User: What is the target, and where does the binder sit?

Target: MKSVKDIMTSDVSVCRTDDCLSDAASLMKQKNIGAVPVCDTQGNLMGMVTDRDLVIRGYADKRPDSAPLQQVMSDHLFHCTPECSLEEASRIMAEHQVRRLPVVENGQLMGIISLGDLSTEEMSDEAAGEALQDISERPELH

Starting minibinder: SSEFDDQFQWAFLYIKHADFKDISKAFKKFKKFYNQYKDEFKEGKLSEKEVKETKLNIRLMIRKLIKAGNTEELIELLELIQ

Advisor: It is a CBS domain-containing protein from Bacillales. The site spans helical stretches around S90, L115 and E122, plus the Q97–R99 loop, and faces the binder's first and third helices. Residues numbered above 82 here are the target's; the rest are the binder's. All structures and binding effects are model predictions, untested by any assay.

User: What does the first candidate, H17R+R63Y, do?

Advisor: It comes out behind in the prediction. H17 in helix 1 hydrogen-bonds to S90, and R63 in helix 3 forms a salt bridge with E126, which neutral tyrosine cannot do. The candidate has no reliable pose, and either edit could be responsible.

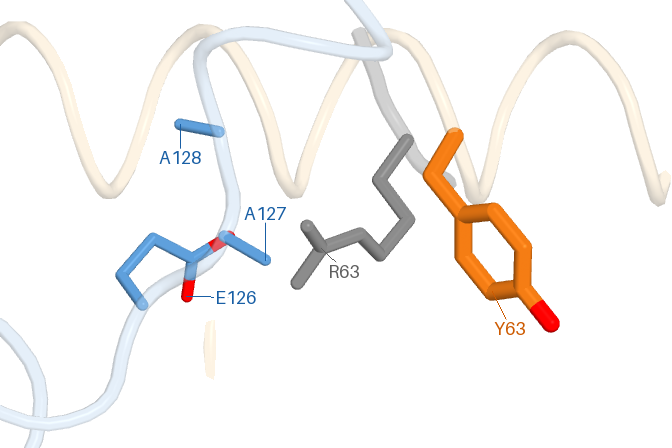
R63Y overlaid on the earlier pose near E126, A127 and A128, with the old side chain gray, the new orange and target residues blue. The close-ups each come from a single predicted structure, whose polar contacts are dashed; the discussion ignores those that don't recur across predictions.

User: And K16N+R59F?

Advisor: Predicted affinity falls. K16 pairs with E87 and E122, while R59 lies against E126 and L132. Both edits remove positive charge beside acidic residues, which may explain why the placement becomes uncertain.

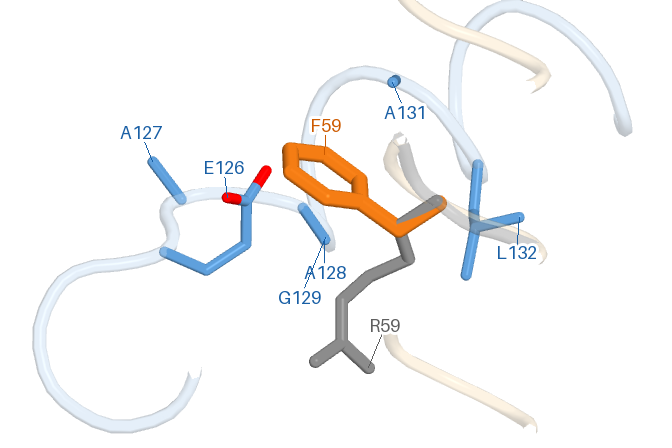
R59F overlaid on the earlier pose near E126 and L132.

User: What about F12N?

Advisor: It underperforms in silico. F12 rests against L115, S119 and E122. Small, polar asparagine probably cannot cover that surface, and no dependable pose emerges.

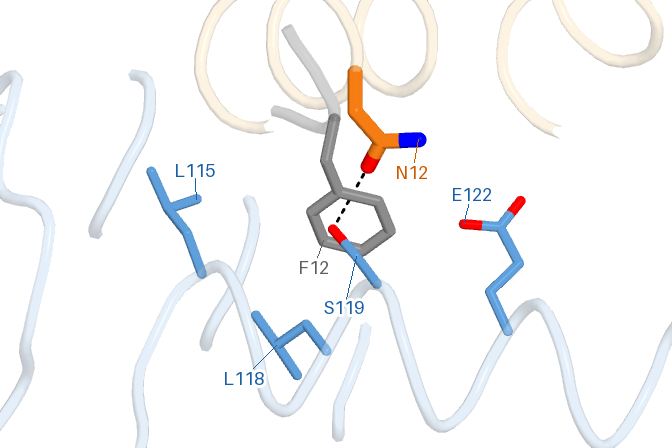
F12N beside L115, L118, S119 and E122.

User: How does W10Y fare?

Advisor: It comes out far ahead in the prediction and becomes the current lead. W10 lies against Q97 and R99; Y10 contacts M93, Q97, V98 and L115 and hydrogen-bonds to the Q97 backbone. The smaller ring seems to fit this largely hydrophobic patch better. The binder also shifts, moving F8 and F12 from S119 toward M123.

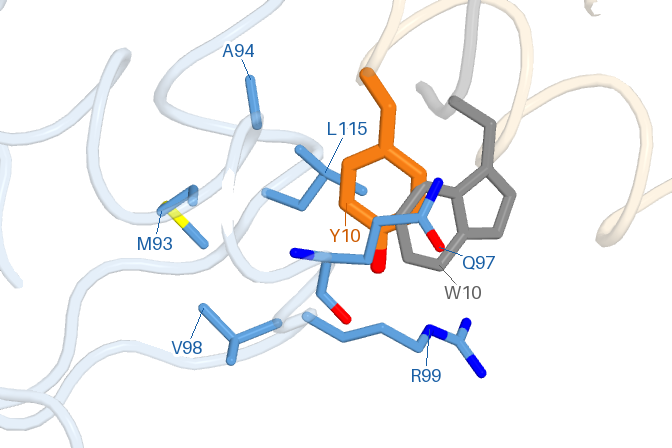
W10Y among M93, Q97, V98, R99 and L115.

User: What happens with Y10Q+L13N?

Advisor: Predicted affinity falls sharply, with no convincing pose. The Y10 ring goes, as does the leucine lying against S90, L118 and E122. Two polar amides probably replace that nonpolar surface poorly, though their effects cannot be separated.

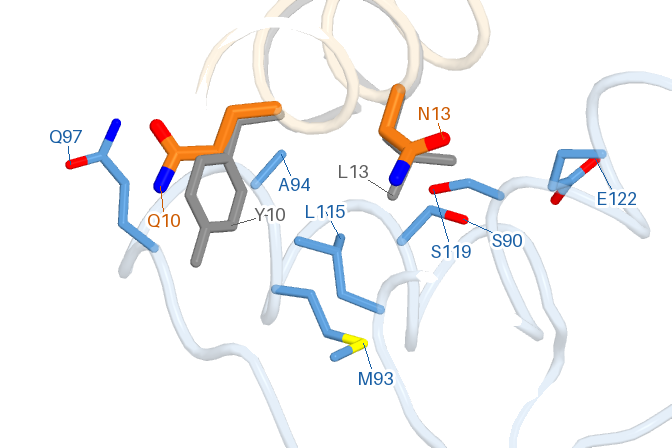
Y10Q+L13N overlaid on the earlier pose near S90, M93, Q97, L115 and E122.

User: And Q9N+Y10F?

Advisor: This candidate outperforms the current lead in silico and replaces it. The shorter N9 still touches L115 and S119 and adds a hydrogen bond to S119. F10 gives up the bond to Q97 but keeps the ring's neighbors and adds R99. The hydroxyl therefore looks dispensable, although either edit could supply the gain.

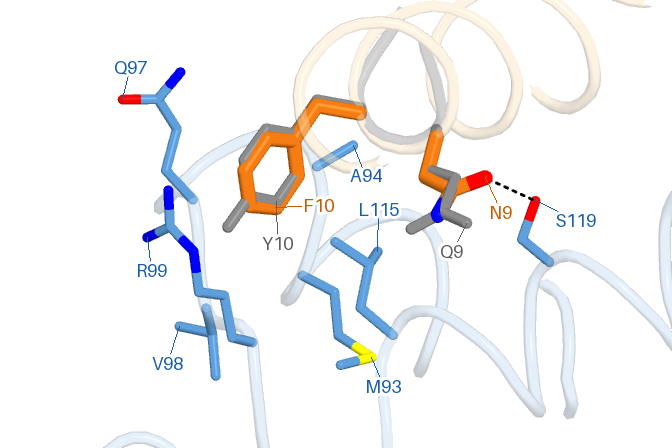
Y10F+Q9N beside M93, Q97, V98, R99, L115 and S119.

User: What does H17F+E53Q do?

Advisor: It comes out behind in the prediction. F17 stays against E87 and S90 but cannot make the hydrogen bond H17 now forms with E122. Q53, in helix 3, loses a faint contact with M123. Elsewhere, K16 gains a salt bridge with E122 and R63 loses one with E130. The lost polar contacts may outweigh the gain.

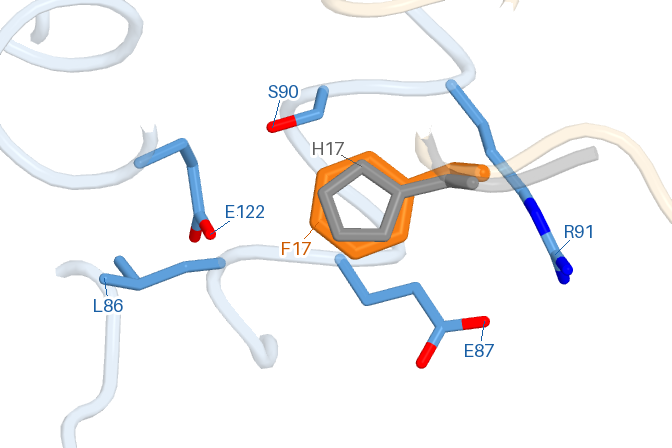
H17F beside E87, S90, R91 and E122.

User: What about L60I?

Advisor: Predicted affinity is essentially unchanged, so the current lead stays. L60 in helix 3 only grazes E126. Its isomer sits more firmly against that residue, to no evident benefit.

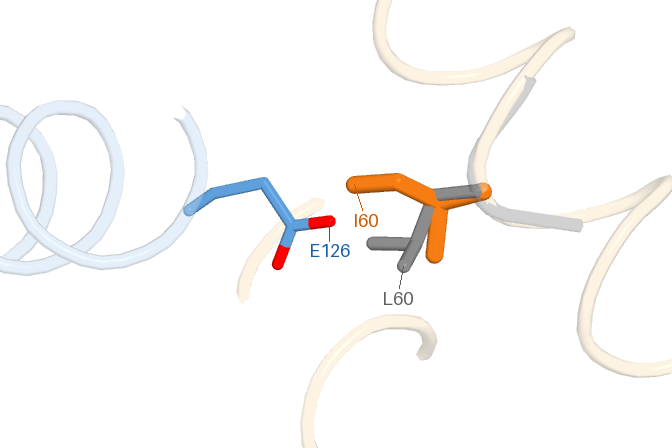
L60I beside E126.

User: And F10N+L56Y?

Advisor: It underperforms badly in silico and cannot be placed reliably. Asparagine removes the ring from the M93, V98 and L115 patch, while tyrosine adds bulk where L56 in helix 3 meets M123. Either could upset the fit.

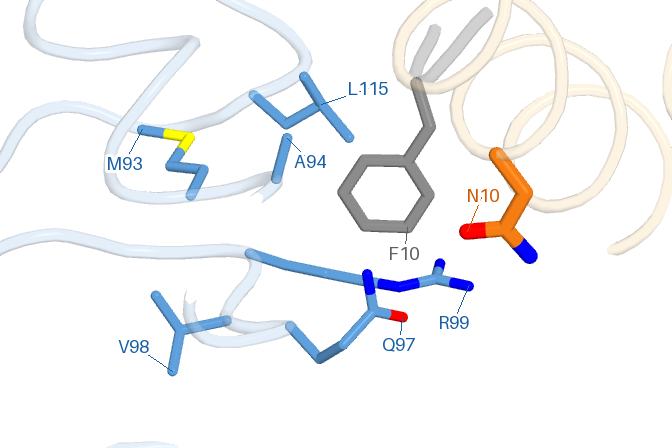
F10N among M93, Q97, V98, R99 and L115.

User: How does H17K+L60Y do?

Advisor: Predicted affinity falls steeply, and the pose is uncertain. Lysine might seem suited to E87 and E122, but may not reproduce histidine's packing and hydrogen-bond geometry. The larger Y60 near E126 could also contribute.

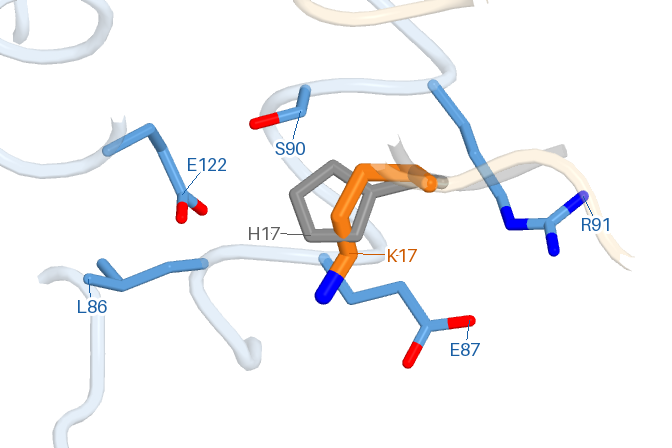
H17K overlaid on the earlier pose near E87, S90, R91 and E122.

User: What about F12M+L60F?

Advisor: It comes out far behind in the prediction, without a trustworthy pose. Flexible methionine replaces the flat ring against E122 and M123, and position 60 grows beside E126. Both stay hydrophobic, so shape may be the issue.

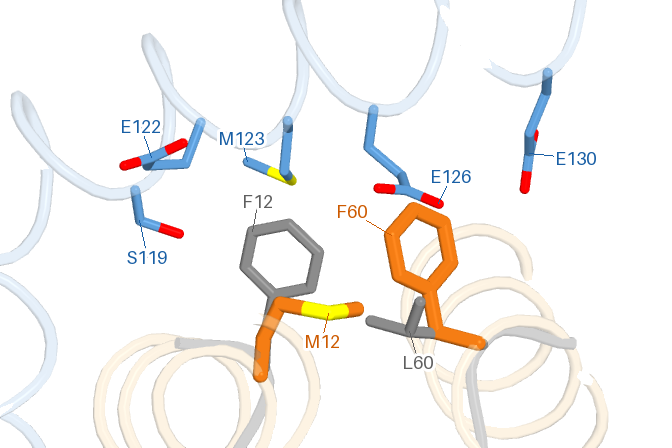
F12M+L60F overlaid on the earlier pose near E122, M123, E126 and E130.

User: And L56W+R63F?

Advisor: There is a large fall in predicted affinity, and no clear placement. Tryptophan may crowd M123 where leucine fits, and phenylalanine cannot replace R63's salt bridges with E126 and E130.

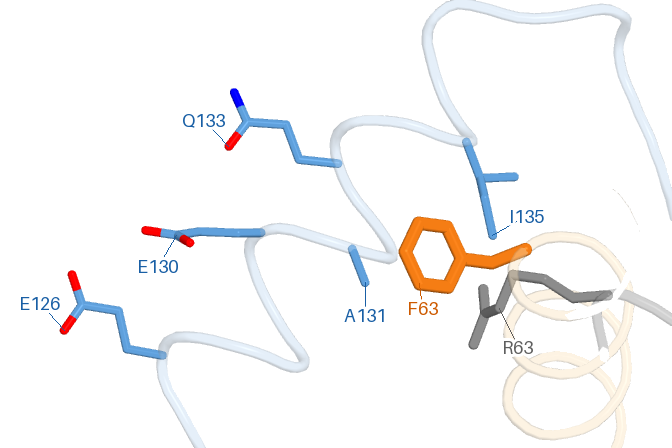
R63F near E126 and E130.

User: What does D19K+N57F do?

Advisor: Predicted affinity rises, making this the current lead. The contacts do not readily explain why. D19, in a loop, only brushes R91, K19 puts a like charge near it, and position 57 in helix 3 has no stable target contact before or after. Elsewhere, K16 gains D125, E53 gains M123 and L56 gains E126, while H17 loses S90 and R63 loses E130. Neither edit can be credited alone.

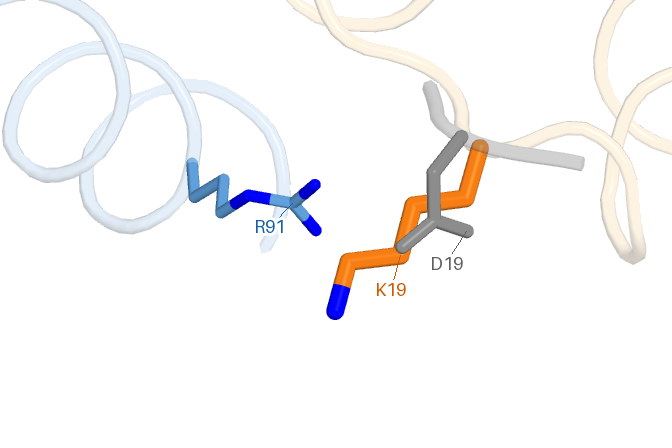
D19K beside R91.

User: How about F10K+L60W?

Advisor: It underperforms by a wide margin in silico, with its pose unresolved. Lysine would bring charge into F10's hydrophobic patch, near the positive R99. Bulky tryptophan beside E126 may add to the cost.

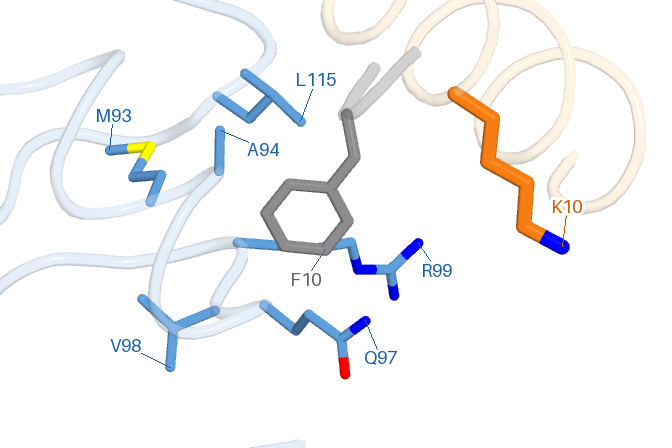
F10K among M93, Q97, V98, R99 and L115.

User: And H17F by itself?

Advisor: It comes out far behind in the prediction. F17 still touches E87 and E122 and adds S90, but the hydrogen bond to E122 disappears, and K16 loses its packing on D125. This single edit suggests that a ring is not enough here without histidine's polar nitrogens.

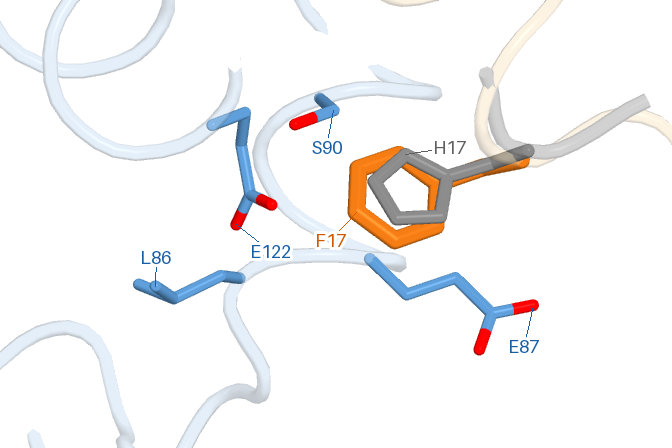
H17F beside L86, E87, S90 and E122.

User: What about S24T?

Advisor: It is about level in the prediction, and the current lead stands. This helix 2 position makes no lasting target contact with either residue, so an extra methyl group probably matters little.

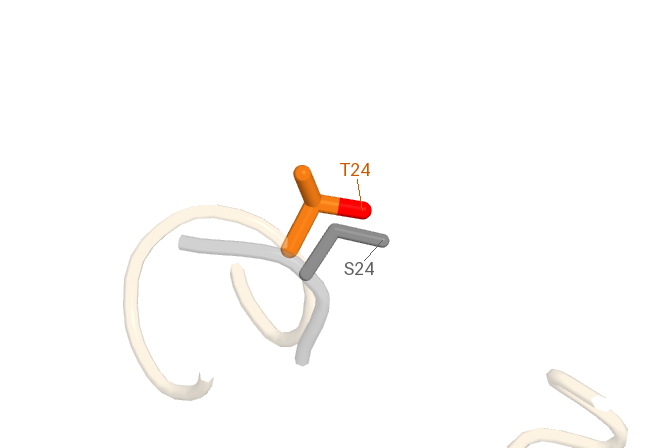
S24T, with no target residue close enough to draw.

User: And H17K+R63N?

Advisor: Predicted affinity falls heavily, leaving no credible pose. The edits remove both the histidine bonded to E122 and the arginine paired with E126. Neutral asparagine cannot form that salt bridge, but lysine's share of the loss is unknown.

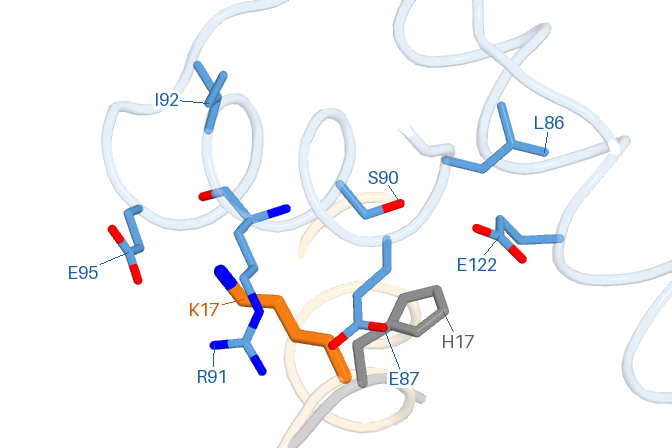
H17K overlaid on the earlier pose near E87, S90, R91 and E122.

User: How does F8H+L60A fare?

Advisor: It underperforms in silico. H8 still meets M123, and A60 touches E126. L13 trades S119 for M93, L56 gains A127, and N9 loses its hydrogen bond to S119. That lost bond, or a more polar ring against methionine, may account for the decline.

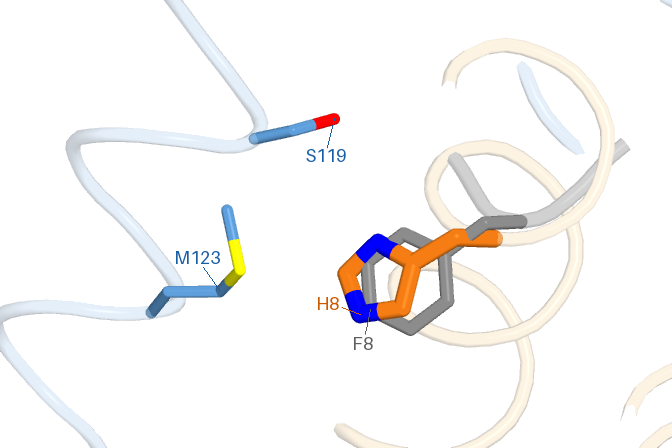
F8H beside S119 and M123.

User: What happens with D6M+F10W?

Advisor: It comes out far behind in the prediction, with no secure pose. Methionine cannot keep D6's salt bridge with R99. Tryptophan returns to a position where the smaller tyrosine was much preferred, so both edits may contribute.

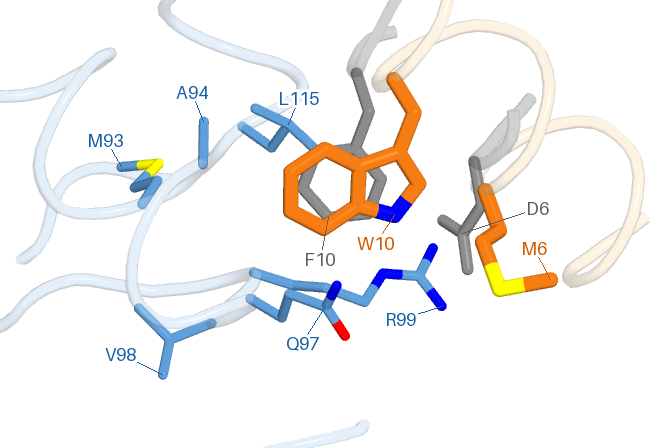
F10W+D6M near M93, Q97, V98, R99 and L115.

User: Which design is best overall?

Advisor: The current lead, carrying Q9N+W10F+D19K+N57F. It far outperforms the starting design in silico, and its interface is modelled with confidence.

Final sequence: SSEFDDQFNFAFLYIKHAKFKDISKAFKKFKKFYNQYKDEFKEGKLSEKEVKETKLFIRLMIRKLIKAGNTEELIELLELIQ

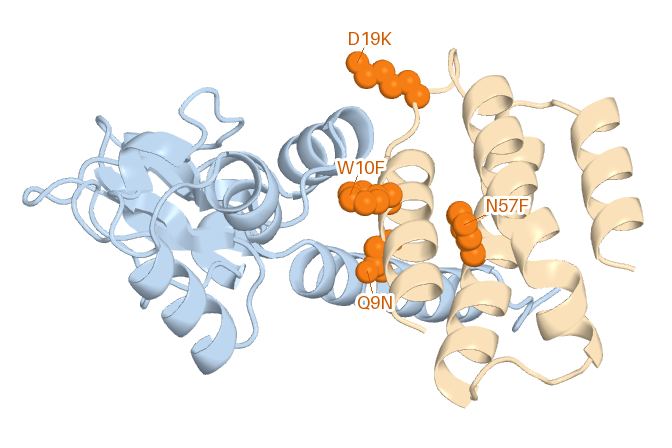
The final complex, with the target pale blue, the binder pale orange and side chains that differ from the start as orange spheres.

User: What does this target want from a binder?

Advisor: The predictions favor an interface carried mainly by helix 1. Position 10 suits phenylalanine or tyrosine against M93, V98 and L115. Position 12 suits phenylalanine beside E122 and M123, and position 17 suits histidine, hydrogen-bonded to E122.

Other preferences are less certain because they come from combined edits: F8, L13 and L56 for nonpolar packing, N9 for a hydrogen bond to S119, D6 opposite R99, and positive K16, R59 and R63 facing the acidic D125, E126 and E130. K19 and F57 are favored together, for unclear reasons.

The predictions argue against tryptophan at 10, asparagine at 12 and phenylalanine at 17. More tentatively, they disfavor amides or lysine at 10, long basic residues at 17, aromatic bulk at 56 or 60, and removing charges that complement the target.